# Mutating a minibinder against ferredoxin

The target was a ferredoxin from Actinomycetes.

Target sequence: MSMKGRVEEDLCMGHGMCAALAPGVYEVSDLGTNDMGEFVVTAGSEDAARRGARACPERAILLDEDAHVG

Starting binder sequence: PFSFRAHLREFRGDIFTIARFYRRQILRLGLSPELTRVALRAFDAALRRRLSAGDIRDFRRYIREFAREGKSPKKVRALRIMADFLRGFLAQ

The two are predicted to dock like this:
Amino acid sequence: MSMKGRVEEDLCMGHGMCAALAPGVYEVSDLGTNDMGEFVVTAGSEDAARRGARACPERAILLDEDAHVG
Amino acid sequence: PFSFRAHLREFRGDIFTIARFYRRQILRLGLSPELTRVALRAFDAALRRRLSAGDIRDFRRYIREFAREGKSPKKVRALRIMADFLRGFLAQ
Repeated sequence: MSMKGRVEEDLCMGHGMCAALAPGVYEVSDLGTNDMGEFVVTAGSEDAARRGARACPERAILLDEDAHVG
Repeated sequence: PFSFRAHLREFRGDIFTIARFYRRQILRLGLSPELTRVALRAFDAALRRRLSAGDIRDFRRYIREFAREGKSPKKVRALRIMADFLRGFLAQ
């Protein structure tokens, strides 16, 4: 079961802190913003995903931590 | 406006990691050779603990010239964020 996330493009101002602190989870485009949209966090990367999302000054990254309950 | 000095309080242990990330991002932005050179000089100075106010002032001057071309407002914003980061870096 994988954590899912979403980047609100309208909120991302391009600080790049997410990609700087969690480069295995996040990237920024050659326009300087995180354009990932909806994405799945690889198993084992959840703490990194949270750290990168927390680093965003605009809180543009939303993580769905509702793990699938079997 | 957003201030890296305030934000970096939580991420102070990561300041060099952030500087290295911005240095790599500069190479990906497709900037003029002159703006690239001035930006890299400022970040290399930061990574060597020799950053000066003059380095930041020069970088901002070239950003203003780039912004006058009117071509890439998102790139201009990213560059201004990087310059503001360097001001916060210098204050450390």

All structures and binding effects described here were computed, and experiments would be needed to confirm them.

## Trial 1

The starting binder, the first template, received four mutations: phenylalanine 2 to arginine, phenylalanine 21 to valine, tyrosine 22 to leucine and lysine 74 to arginine. It came out far behind in the prediction, with no reliable placement on the target. In helix 1, Phe21 had covered target Gly16, Ala19, Ala20 and Val28, while Tyr22 had hydrogen-bonded to the backbone of target His15. Valine has less reach and leucine lacks a hydroxyl, so either may have contributed.

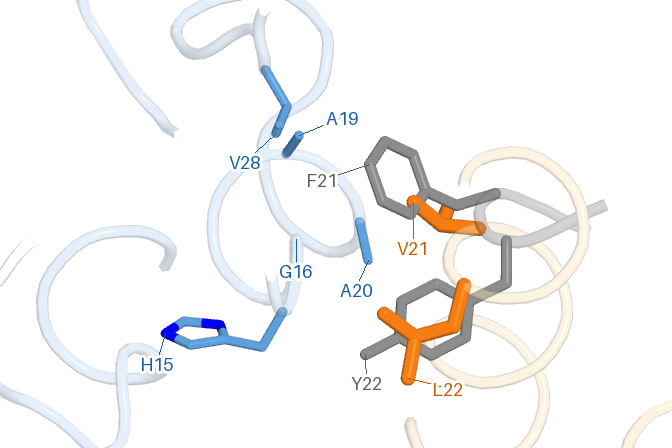
Phenylalanine 21 to valine and tyrosine 22 to leucine, with old side chains gray, new ones orange, and target His15, Gly16, Ala19, Ala20 and Val28 blue. Dashes in these pictures mark polar contacts in a single prediction; the text goes by what most predictions agree on, which may be fewer bonds.

## Trial 2

Mutating phenylalanine 2 to isoleucine, phenylalanine 11 to methionine, leucine 29 to tyrosine and arginine 77 to isoleucine put the design far behind, without a dependable predicted complex. Binder Phe11 had rested against target Met17, Leu21 and Ala55, a nonpolar patch that may prefer a rigid ring to flexible methionine. Isoleucine also could not reproduce the hydrogen bond from Arg77, in helix 4, to the backbone of target Met13.

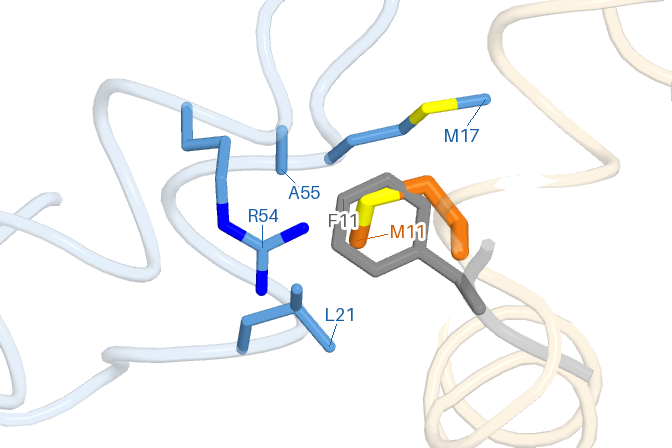
Phenylalanine 11 to methionine beside target Met17, Leu21, Arg54 and Ala55.

## Trial 3

This trial combined tyrosine 22 to threonine, arginine 28 to asparagine, lysine 74 to serine and arginine 77 to phenylalanine. The prediction placed it far behind and left its position uncertain. Binder Tyr22, Arg28 and Arg77 had hydrogen-bonded to the target backbone at His15, Val28 and Met13, respectively. Shorter or nonpolar replacements probably could not sustain those bonds.

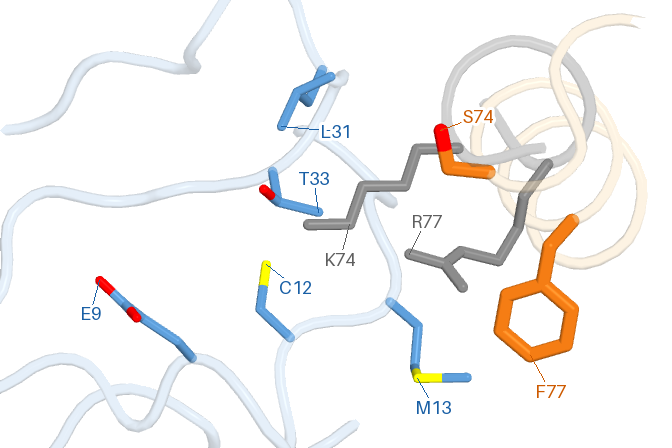
Arginine 77 to phenylalanine and lysine 74 to serine near target Glu9, Cys12, Met13, Leu31 and Thr33.

## Trial 4

With phenylalanine 2 to threonine, glutamate 10 to glutamine, tyrosine 22 to histidine and leucine 29 to glutamine, the binder came out far behind and lacked a credible modelled pose. Its loop residue Phe2 had lain against target His15 and Pro57, and its Glu10 had formed a salt bridge with target Arg54. The lost ring, the lost charge and the shorter reach at position 22 were all possible causes.

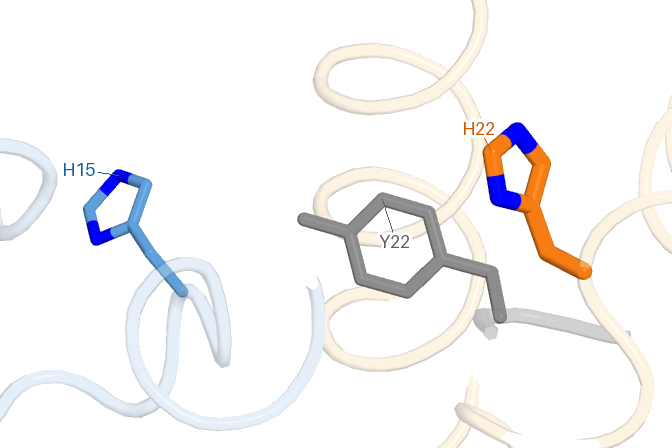
Tyrosine 22 to histidine near target His15, overlaid on the template's pose.

## Trial 5

The mutations were histidine 7 to tyrosine, isoleucine 26 to alanine, glutamate 34 to arginine and valine 76 to serine. Together they fell far behind in the prediction, yielding no trustworthy complex. Only His7 had steadily engaged the target, touching its Ala55 and Pro57 and hydrogen-bonding to the Ala55 backbone. Trimming the hydrophobic Ile26 and Val76 may have loosened the binder's fold, but no mutation was tested alone.

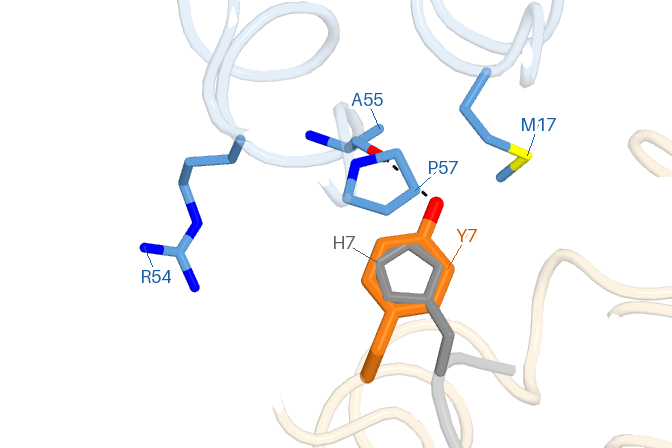
Histidine 7 to tyrosine beside target Met17, Arg54, Ala55 and Pro57.

## Trial 6

Changing leucine 27 to glutamate and alanine 53 to glutamate left the design far behind, with no settled binding mode predicted. Neither binder position, in helices 1 and 3 respectively, had consistently touched the target, so the contacts did not explain the result.

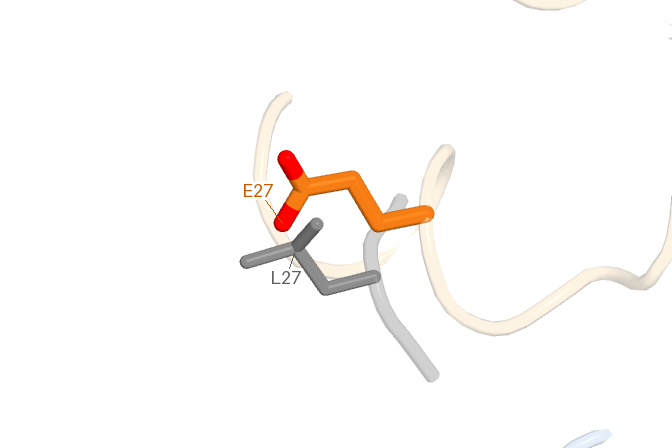
Leucine 27 to glutamate, with no target residue near enough to draw.

## Trial 7

A variant carrying histidine 7 to isoleucine, threonine 17 to phenylalanine, lysine 74 to leucine and arginine 77 to valine came out far behind in the prediction and could not be placed reliably. The new side chains at 7 and 77 could not hydrogen-bond to the backbone of target Ala55 and Met13. Binder Thr17 had only grazed target Ala20 and Leu21. Added hydrophobic surface apparently did not compensate for the polar groups removed.

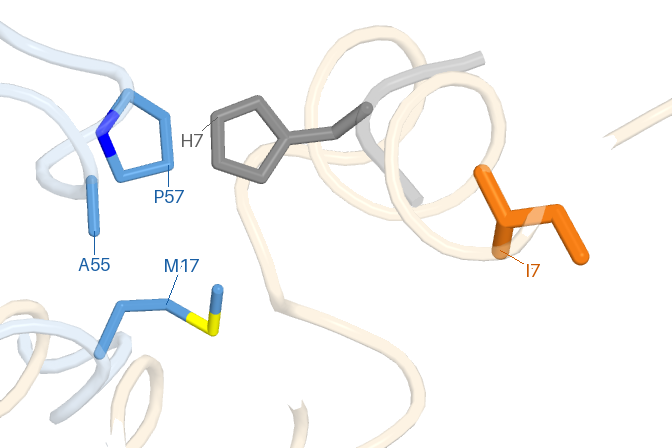
Histidine 7 to isoleucine near target Met17, Ala55 and Pro57, overlaid on the template's pose.

## Trial 8

Isoleucine 18 to leucine was paired with arginine 77 to valine. The pair finished far behind, with an uncertain predicted pose. Binder Ile18 had sat against target Met17 and Leu21, where leucine's different branching might fit less well. The larger chemical change was at 77, since valine has neither the length nor the donor groups to bond to the backbone of target Met13.

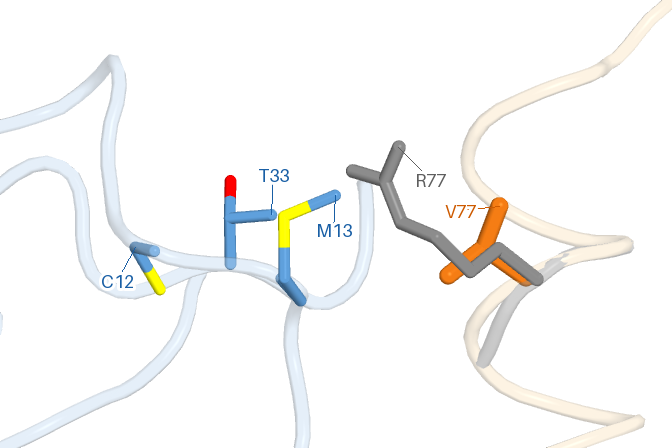
Arginine 77 to valine near target Cys12, Met13 and Thr33, overlaid on the template's pose.

## Trial 9

This trial combined phenylalanine 2 to methionine, histidine 7 to tyrosine and serine 72 to aspartate. It came out ahead in the prediction and became the template. Whereas His7 had hydrogen-bonded only to the backbone of target Ala55, Tyr7 also reached those of Arg54 and Cys56. Binder Gln25 gained contact with target Val28, Met2 lost the contacts with target His15 and Pro57, and Asp72 made no steady contact. Tyrosine's longer reach plausibly helped, although the same mutation had not rescued the combination in trial 5.

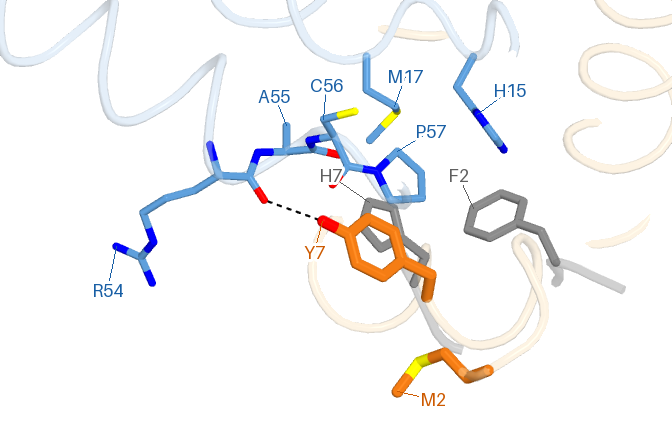
Histidine 7 to tyrosine and phenylalanine 2 to methionine beside target His15, Met17, Arg54, Ala55, Cys56 and Pro57.

## Trial 10

Mutating phenylalanine 11 to histidine, aspartate 14 to glutamate, threonine 17 to proline and tyrosine 62 to arginine sent the design far behind the new template, without a reliable predicted complex. Histidine put a polar ring where Phe11 had met target Leu21 and Ala55. Proline, which lacks a backbone amide hydrogen, may also have distorted helix 1, the binder's main contact surface.

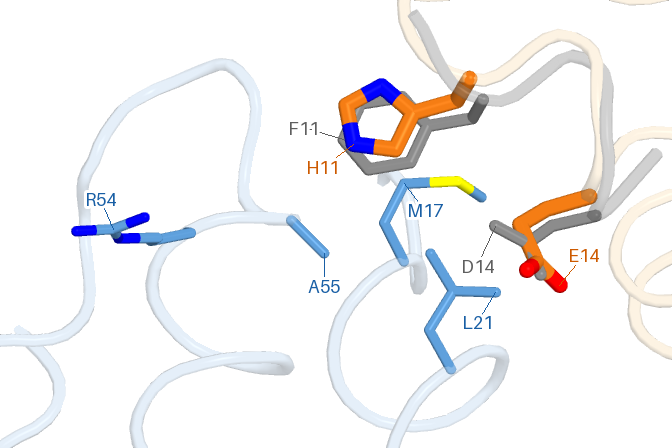
Phenylalanine 11 to histidine and aspartate 14 to glutamate near target Met17, Leu21, Arg54 and Ala55.

## Trial 11

The mutations were leucine 8 to alanine and lysine 74 to tyrosine. In the prediction they came out far behind, leaving the pose unresolved. Binder Leu8 had pressed against target Met17, while Lys74 had only brushed target Glu9, Leu31 and Thr33. Alanine may have left a gap, or tyrosine may have crowded the interface edge.

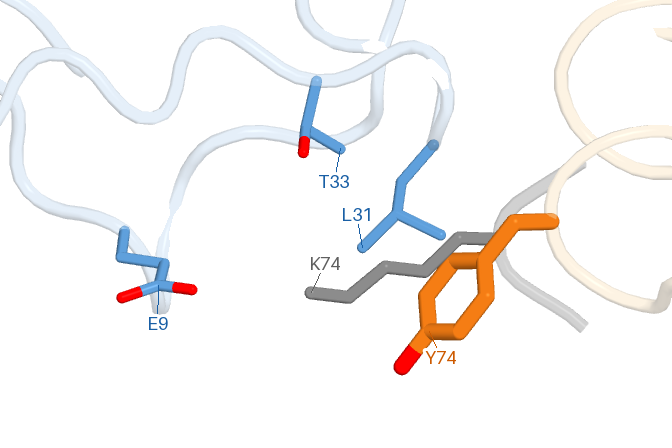
Lysine 74 to tyrosine near target Glu9, Leu31 and Thr33.

## Trial 12

With methionine 2 to phenylalanine, alanine 6 to proline, aspartate 14 to glutamate and aspartate 55 to arginine, the binder came out far ahead in the prediction and became the template. The restored Phe2 again lay against the rings of target His15 and Pro57, a likely contributor. Glu14 kept the contact with target Leu21, while Pro6 and Arg55 had no steady target partners.

Elsewhere, binder Tyr7 and Tyr22 gained packing against target Met17, and Arg28 against target Asp30. These gains may have outweighed the loss of Phe4's contact with target Pro57 and of Tyr7's bonds to target Arg54 and Cys56.

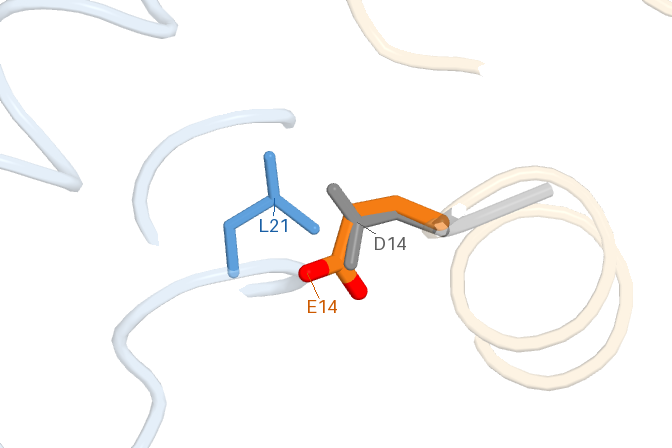
Aspartate 14 to glutamate beside target Leu21.

## Trial 13

Phenylalanine 11 to tyrosine was paired with isoleucine 56 to leucine. The prediction put the pair ahead, and both were carried forward. Tyr11 kept an aromatic ring against target Leu21 and Ala55, and Leu56, in helix 3, had no steady target contact. Binder Phe4 gained contact with target Met17, while Tyr7 stopped packing against target Ala55 and Glu10 lost its salt bridge to target Arg54. That bridge therefore seemed dispensable, but the contacts did not clearly explain the gain.

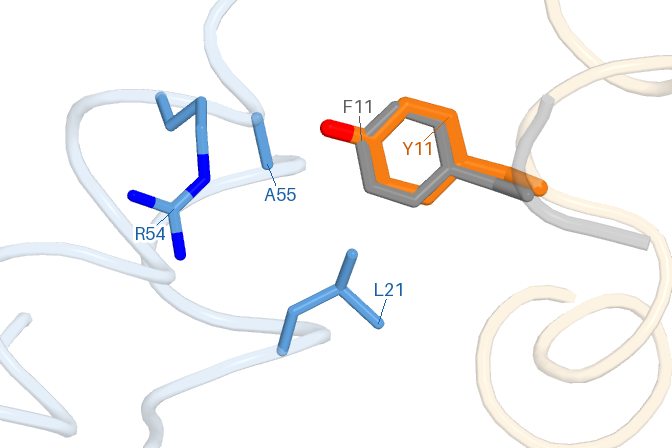
Phenylalanine 11 to tyrosine beside target Leu21, Arg54 and Ala55.

## Trial 14

Changing phenylalanine 2 to threonine, phenylalanine 4 to tryptophan, tyrosine 22 to valine and isoleucine 81 to tyrosine left the design far behind, with no dependable modelled pose. All four binder positions had contacted target His15, and Phe4 and Tyr22 had also touched target Met17. Shrinking two side chains while enlarging the others probably spoiled the fit around this histidine.

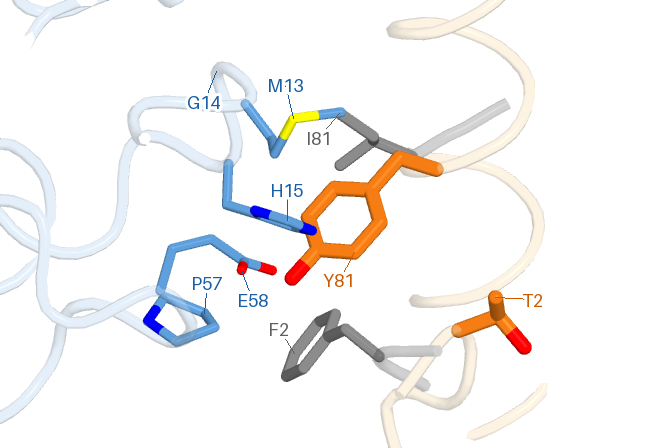
Isoleucine 81 to tyrosine and phenylalanine 2 to threonine near target Met13, Gly14, His15, Pro57 and Glu58, overlaid on the template's pose.

## Trial 15

A variant carrying proline 6 to alanine, tyrosine 7 to histidine, arginine 12 to proline and aspartate 58 to arginine came out far behind in the prediction. His7 still touched target Met17 but lacked the backbone bond to target Ala55. Although unchanged, binder Tyr11 lost contact with target Leu21 and Ala55, and Tyr22 with target Met17. Such scattered losses suggested that Pro12 had disturbed helix 1. Pro6, nearer the helix's start, may have been easier to accommodate.

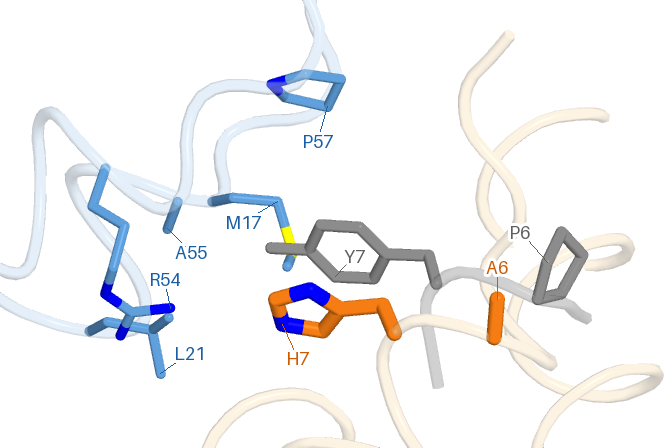
Tyrosine 7 to histidine and proline 6 to alanine near target Met17, Leu21, Arg54, Ala55 and Pro57.

## Trial 16

The mutations were phenylalanine 2 to tyrosine, arginine 77 to phenylalanine and isoleucine 81 to histidine. They fell far behind in the prediction, which gave no reliable complex. Binder Phe2 and Ile81 had offered nonpolar surfaces to target His15, and both replacements were more polar. Phe77 could not maintain the backbone bond to target Met13. Any of these changes could have mattered.

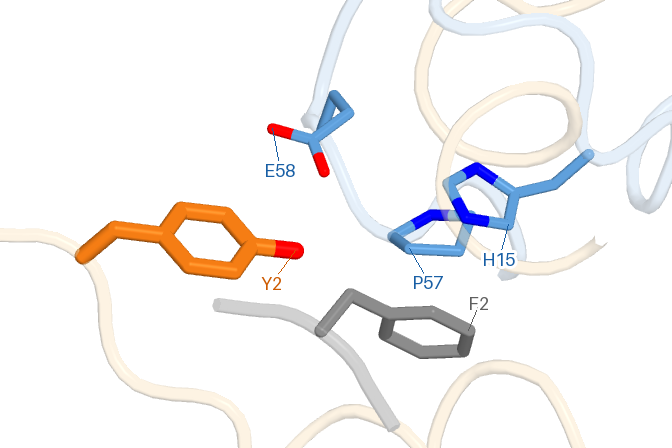
Phenylalanine 2 to tyrosine near target His15, Pro57 and Glu58, overlaid on the template's pose.

## What the predictions favored

The best design came from trial 13 and finished far ahead of the start, with a confidently predicted interface. It carried Pro6, Tyr7, Tyr11, Glu14, Arg55, Leu56 and Asp72 as its changes.

Final binder sequence: PFSFRPYLREYRGEIFTIARFYRRQILRLGLSPELTRVALRAFDAALRRRLSAGRLRDFRRYIREFAREGKDPKKVRALRIMADFLRGFLAQ

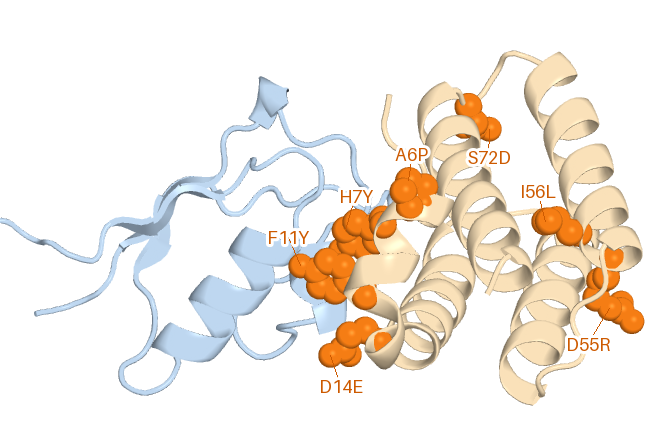
The final complex, with the target pale blue, the binder pale orange and side chains that differ from the start as orange spheres.

The predictions favored aromatic and nonpolar side chains along helix 1 and its preceding loop. Binder Phe2 covered target His15 and Pro57, Tyr11 covered target Leu21 and Ala55, and Phe21 lay over target Gly16, Ala19, Ala20 and Val28. Binder Phe4, Tyr7, Ile18 and Tyr22 gathered around target Met17, while Ile81 met target His15 from helix 4.

They also favored polar side chains long enough to reach the target's backbone: binder Tyr7, Tyr22, Gln25, Arg28 and Arg77 bonded to target Ala55, His15, Ser29, Val28 and Met13, respectively. Arg28 additionally formed a salt bridge with target Asp30.

The predictions disfavored designs that replaced Tyr22 or Arg77, shrank Leu8 or Phe21, put methionine or histidine at 11, or placed proline in the middle of helix 1. Because mutations always came in groups, these preferences for individual positions remained inferences.